# Designing a minibinder for a Nocardia WXG100 protein

The target is a WXG100 family type VII secretion target from Nocardia.

Target sequence: MTKDFSLDLNKMATASAAWQETSRDLDTAARSTRSIAESHGDINWSVFNDTWQAQKTAAQWLRDRLGEGSREATSISNVLTHVATVFQEKDQNFANVLIKLQEGQ

Starting binder sequence: MLKEYREEAEKALERFKEISQFMSKTDKEAMKLVDKTDDKDGKKKVKKLIKKEFKDIVKKMDKARKRLEKLKEEYEEEE

In silico complex, binder last:
Amino acid sequence: MTKDFSLDLNKMATASAAWQETSRDLDTAARSTRSIAESHGDINWSVFNDTWQAQKTAAQWLRDRLGEGSREATSISNVLTHVATVFQEKDQNFANVLIKLQEGQ
Amino acid sequence: MLKEYREEAEKALERFKEISQFMSKTDKEAMKLVDKTDDKDGKKKVKKLIKKEFKDIVKKMDKARKRLEKLKEEYEEEE
């Protein structure tokens, strides 16, 4: 346990934000895979049909894997936020009890 | 608890490695298929397009990867 319980909560909040930003970056990357399939449509694909089919398959795989990663990162962010909130409430309750005990002396 | 989140960062980094390996393999295979055609000008256009699109995705993933590596280092300091 660190010397400052509030500092531990700040680290959890910072980590939660970083996981949410990671989720957003992965979602953006997943959306960008659409251009892989569409950008090949401007070319004479009767000549490059095998390449086109390979890129469409890859785009779908990437979209799925990046989307899965995005959702997982959001789940981690939500857990860190929840844990930080619970510990923040406990820390405030402990501090309030300590203050009352000191005042009663 | 921070130890468990370090493990999650490591899992995410391994997922990025798998995706990066897939993109590299797919890029190489696509370039081989393009090279089989006789359309010289078409080959140049298709190769340029494939490289541009994968590069953009790699950039976005690399931002996320660097962020997670930083988090992993911070978790290691807590041990």

All structures and binding effects described here are computed predictions, with no experimental measurements behind them.

## Along the two binder helices

The first variant carries V46M/L49Q, and the modelled interface deteriorates sharply. In the starting design, binder V46 rests against target I43 and F48, and binder L49 against target H40. The variant has no reliably predicted binding arrangement, so its contacts cannot explain the loss. The starting design remains the reference, the best design so far and the basis for the next variant.

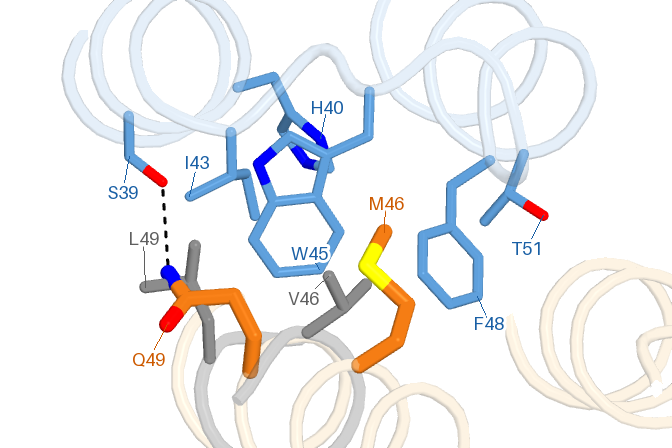
V46M/L49Q near target H40, I43 and F48, with old side chains in gray, new ones in orange and target residues in blue. The close-ups each come from a single predicted structure, whose polar contacts are dashed; the text goes by what most predictions agree on, which may be fewer bonds.

With F22W/D56S, the modelled interface probably deteriorates. Binder W22 covers target A58, W61 and L62 just as phenylalanine does, while S56 gives up a marginal contact with target S32. Binder T26 also leaves target A58, perhaps displaced by the larger ring. Neither substitution is kept.

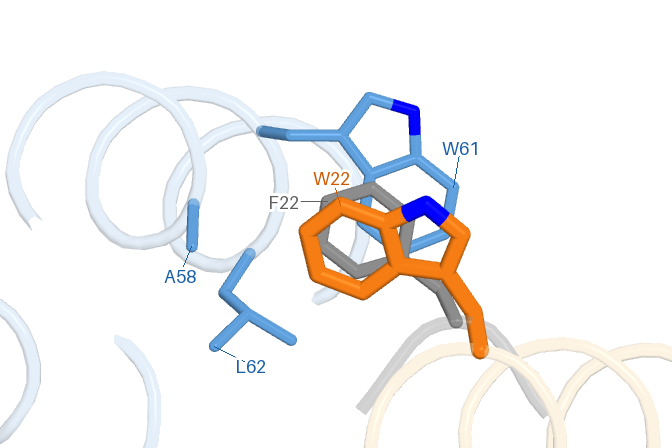
F22W beside target A58, W61 and L62.

K60N/E78D improves the modelled interface. In helix 2, binder N60 loses the lysine's hydrogen bond to target S32, but stays against target T28 and A29 and adds D25. Near the C-terminus, binder D78 preserves the salt bridge to target K11, and its shorter side chain no longer lies close to the like-charged target D8. Closer packing or reduced repulsion could account for the gain, and the pair enters the reference together.

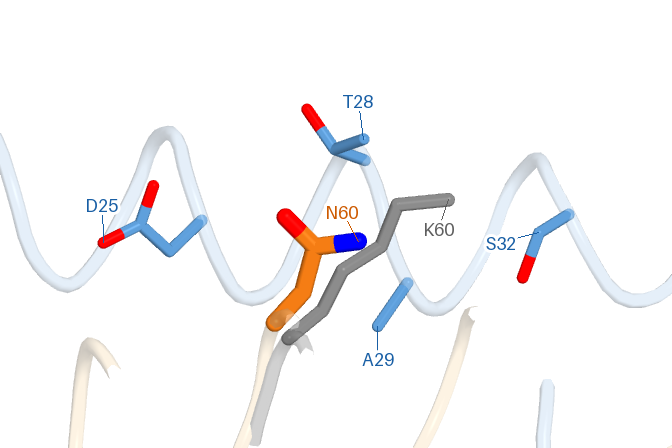
K60N with target D25, T28, A29 and S32.

## The N-terminal end of helix 1

Y5Q improves the modelled interface again. The binder's tyrosine lies against target I76 and L80; glutamine retains L80 and forms a hydrogen bond with target W19. Its amide can accept a bond from the indole NH, which plausibly outweighs the lost aromatic packing. The reference now carries Y5Q/K60N/E78D.

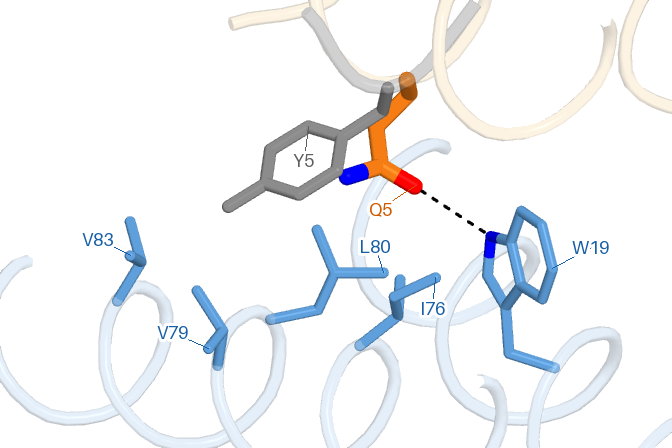
Y5Q among target W19, I76 and L80.

The next variant, M1L/A30I, causes a large deterioration in the modelled interface. The binder's first residue shifts from target V83 to M12. Further along helix 1, I30 packs against target A54 and Q55, where alanine only grazes the surface, and binder L49 loses target H40. These changes do not clearly explain so large a loss, and the pair is discarded.

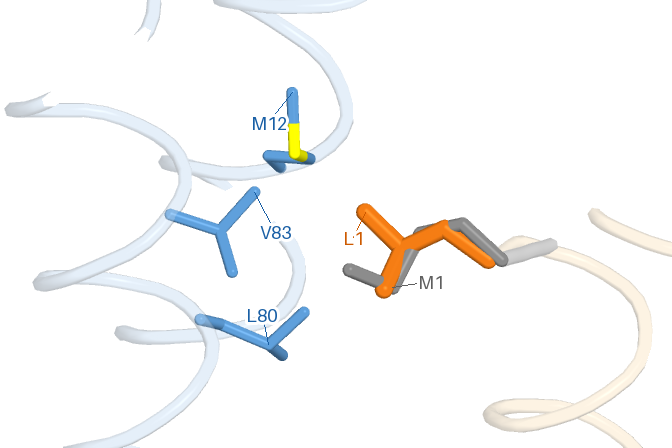
M1L near target M12, L80 and V83.

## The middle of helix 2

When E53M is introduced alone, the modelled interface deteriorates. Binder E53 touches target I36 and hydrogen-bonds to target Q55, whereas methionine keeps only I36. The likely cost is leaving Q55 without its partner while gaining nothing in exchange. The reference retains glutamate.

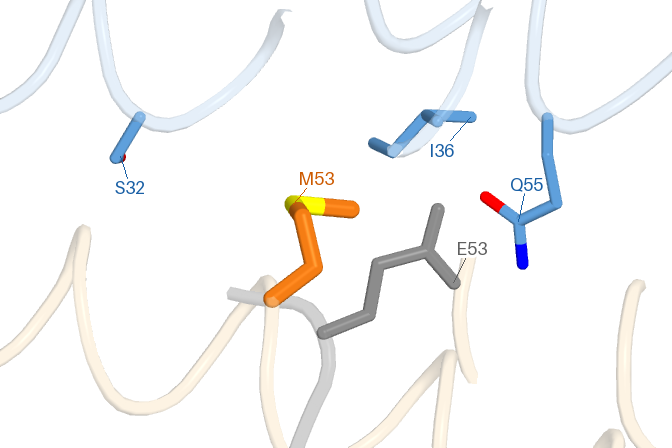
E53M with target S32, I36 and Q55.

M61L leaves the modelled interface essentially unchanged. Binder M61 packs against target L66, while the shorter, branched leucine only brushes target L26 and L66. The position appears to tolerate either hydrophobic side chain, and methionine stays.

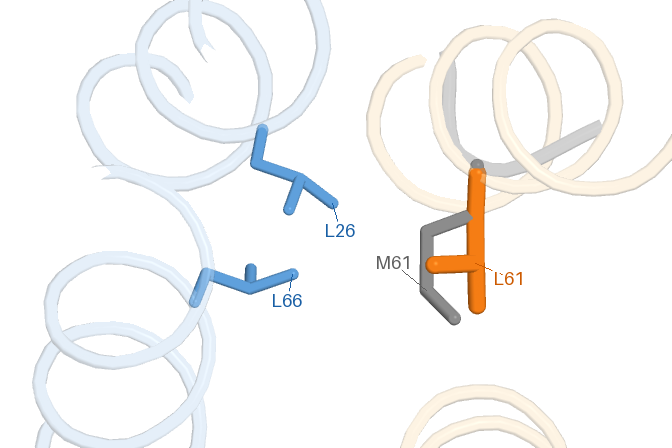
M61L beside target L26 and L66.

Under F54I/D56Y, the modelled interface deteriorates severely. Binder F54 spans target I36 and L62, but isoleucine makes no lasting contact with the target. Binder Y56 settles against target S32, and the bond from binder E53 to target Q55 disappears. Removing a ring from between hydrophobic side chains is a plausible cause, although the substitutions are not tested separately. Both are dropped.

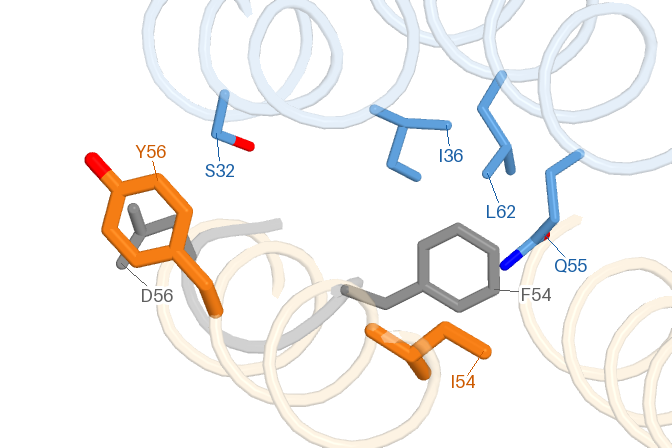
F54I/D56Y with target S32, I36, Q55 and L62.

## Helix 1 and the connecting loop

R15L/T37V makes little difference to the modelled interface. Binder L15 cannot form the arginine's salt bridge to target E68, but a new bridge between binder E18 and target R65 may compensate. In the loop, binder V37 keeps target F48 and loses V47. The reference is unchanged.

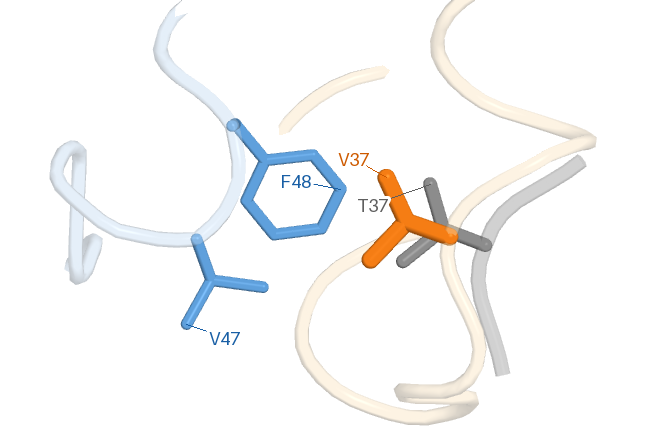
T37V next to target V47 and F48.

With Q5L/E8A, the modelled interface deteriorates markedly. Binder L5 still touches target L80 but cannot hydrogen-bond to target W19, and binder A8 keeps W19 while falling short of target I76. The result fits the proposed value of the Q5 hydrogen bond, though shortening E8 may also contribute. Binder F54 loses target L62 as well, and the variant is set aside.

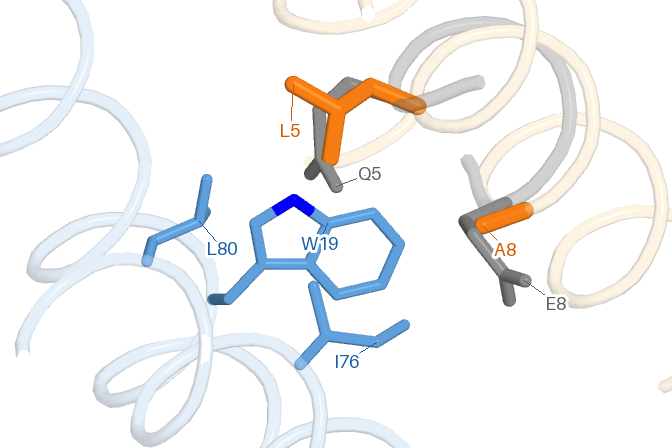
Q5L/E8A against target W19, I76 and L80.

The modelled interface deteriorates with A30I/L33K. Binder I30 again reaches target A54 and Q55, while position 33 moves from target D50 to A54. The lysine forms no salt bridge with D50, despite its opposite charge. Binder F54 loses both target I36 and L62, suggesting that the helices sit differently, and neither substitution is adopted.

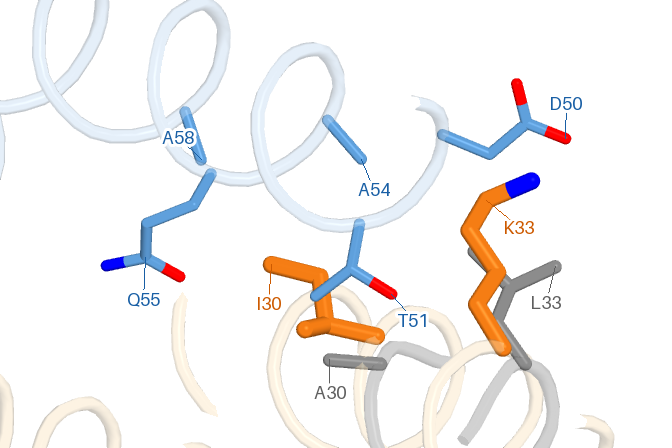
L33K/A30I near target D50, T51, A54 and Q55.

A12V/M23L brings a large deterioration of the modelled interface. The immediate partners are unchanged: target W19 for binder position 12, and target L62 for position 23. Binder F54, however, separates from L62. Branched side chains may fit these spaces less well than a small alanine and a flexible methionine, but the contacts do not settle the cause. The reference keeps A12 and M23.

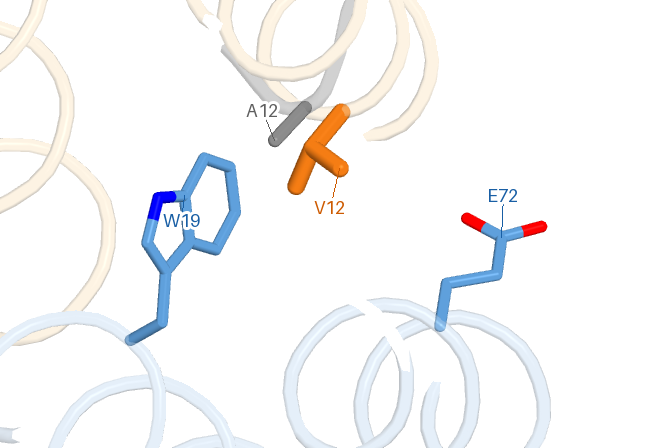
A12V with target W19 and E72.

On its own, T37V leaves the modelled interface about the same. Valine resembles threonine in size and shape, and here packs against the same target residues, V47 and F48. The binder's hydroxyl thus seems dispensable, and the earlier neutral pairing suggests that R15L has little effect too. T37 is retained.

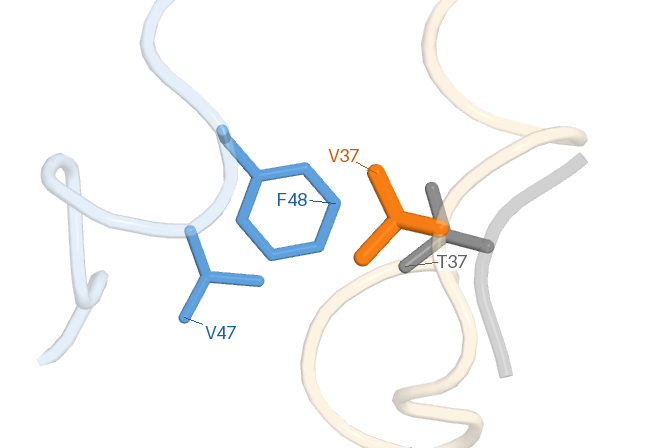
T37V alone, beside target V47 and F48.

## The surface around target Q55

For K45E/V46Y, the modelled interface deteriorates substantially. Binder E45 loses the lysine's faint contact with target D42, which it may repel. Binder Y46 keeps target F48 but leaves I43, reaching instead to T51, W52 and Q55. It hydrogen-bonds to Q55, while binder E53 loses its own bond there. Both variants that enlarge V46 fare badly, hinting at limited room, although each contains another substitution. The pair is rejected.

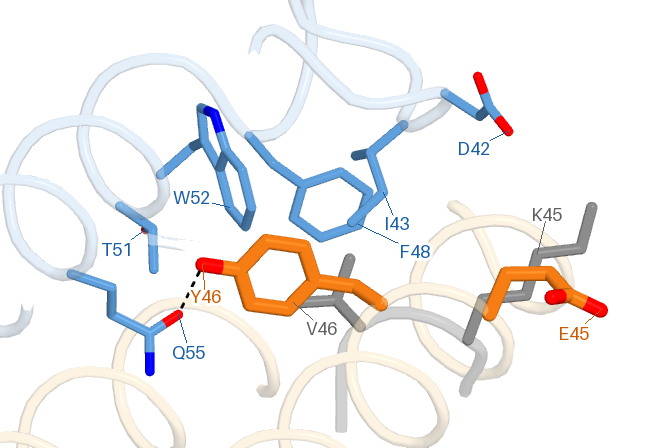
V46Y/K45E with target D42, I43, F48, W52 and Q55.

A30T/E53I also makes the modelled interface deteriorate. Binder T30 supplies a hydrogen bond to target Q55 in place of the glutamate's, and binder I53 lies against target S35 and I36. Meanwhile, binder F54 loses target I36 and L62, and binder I57 loses target T33. Restoring a bond to Q55 apparently does not offset this disturbed packing, so the reference stands.

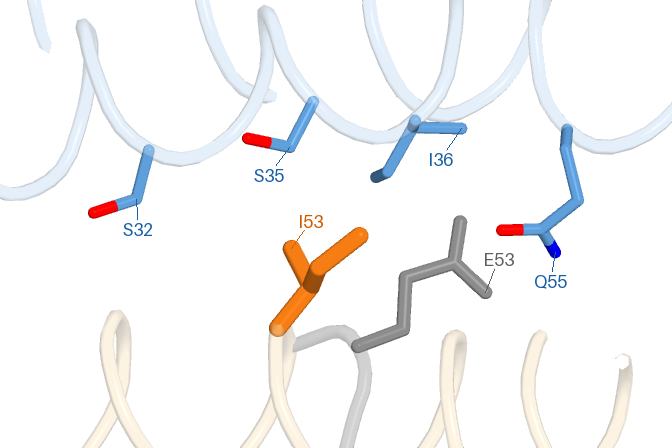
E53I near target S35, I36 and Q55.

Combining A30I/E53M improves the modelled interface. Binder I30 covers target A54 and Q55, while M53 lies against target T33 and I36. Binder F54 gives up I36 but holds target L62. Since E53M alone is unfavorable, and A30I appears otherwise only in unfavorable pairs, the two seem complementary: isoleucine may fill the space beside Q55 that glutamate vacates, while flexible methionine packs nearby. Both join the reference.

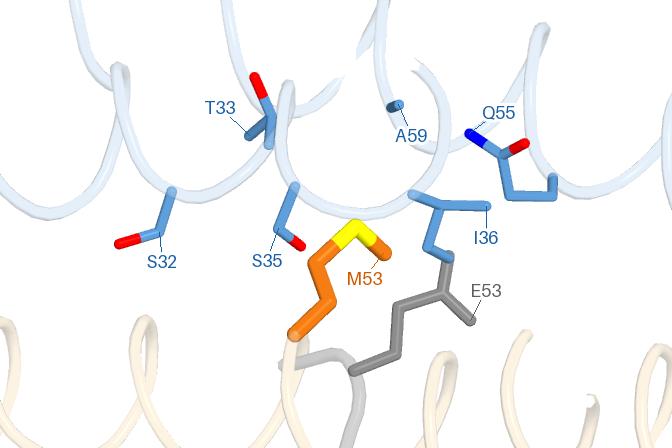
E53M with target T33, I36 and Q55.

## The flanks of the interface

With F22L/N60L, the modelled interface deteriorates steeply. In helix 1, binder L22 keeps target W61 but loses A58 and L62. In helix 2, binder L60 touches target T28 and A29, just as asparagine does. The smaller footprint at position 22 is the more visible explanation, although a nonpolar residue at position 60 may also carry a cost. Neither is carried forward.

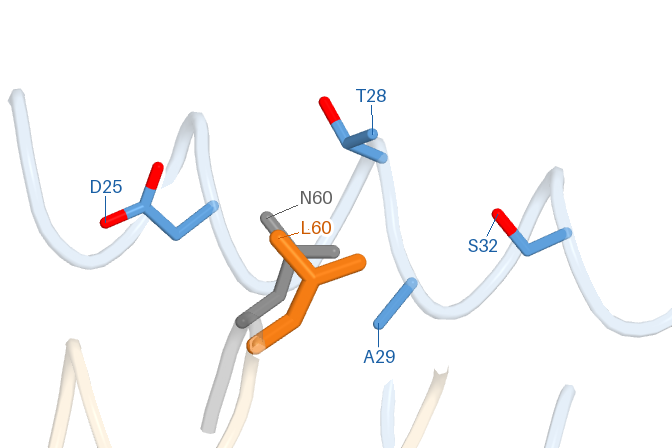
N60L beside target D25, T28, A29 and S32.

## The resulting complex

The best design overall carries Y5Q/A30I/E53M/K60N/E78D. Its modelled interface is greatly improved over the start and is predicted with confidence.

Final binder sequence: MLKEQREEAEKALERFKEISQFMSKTDKEIMKLVDKTDDKDGKKKVKKLIKKMFKDIVKNMDKARKRLEKLKEEYEEDE

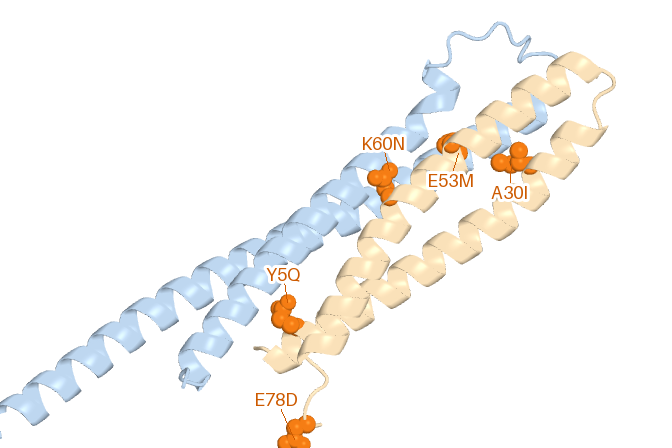
The whole final complex, with the target in pale blue, the binder in pale orange and side chains that differ from the start as orange spheres.

## What the target asks of a binder

The predictions favor two helices with a closely fitted hydrophobic center. Binder F22, M23 and F54 converge on target L62, and variants that loosen the F54 contact there consistently fare worse. Phenylalanine is the best-supported choice at both aromatic positions. Target W19 is a second focus, surrounded by binder E8, A12, L68 and L71, with Q5 supplying a hydrogen bond.

At the center, the predictions favor I30 and M53 as a pair, covering target A54, Q55, T33 and I36. Near the loop, they support a compact V46 against target I43 and F48. At the edges, the short polar N60 and D78 are favored together, while binder positions 15, 37 and 61 tolerate the substitutions tried.

The predictions argue against shrinking the central phenylalanines, enlarging A12 or V46, and removing a hydrogen bond without compensating packing, though most of this evidence comes from paired substitutions. Extra contacts appear to help only when the surrounding fit survives.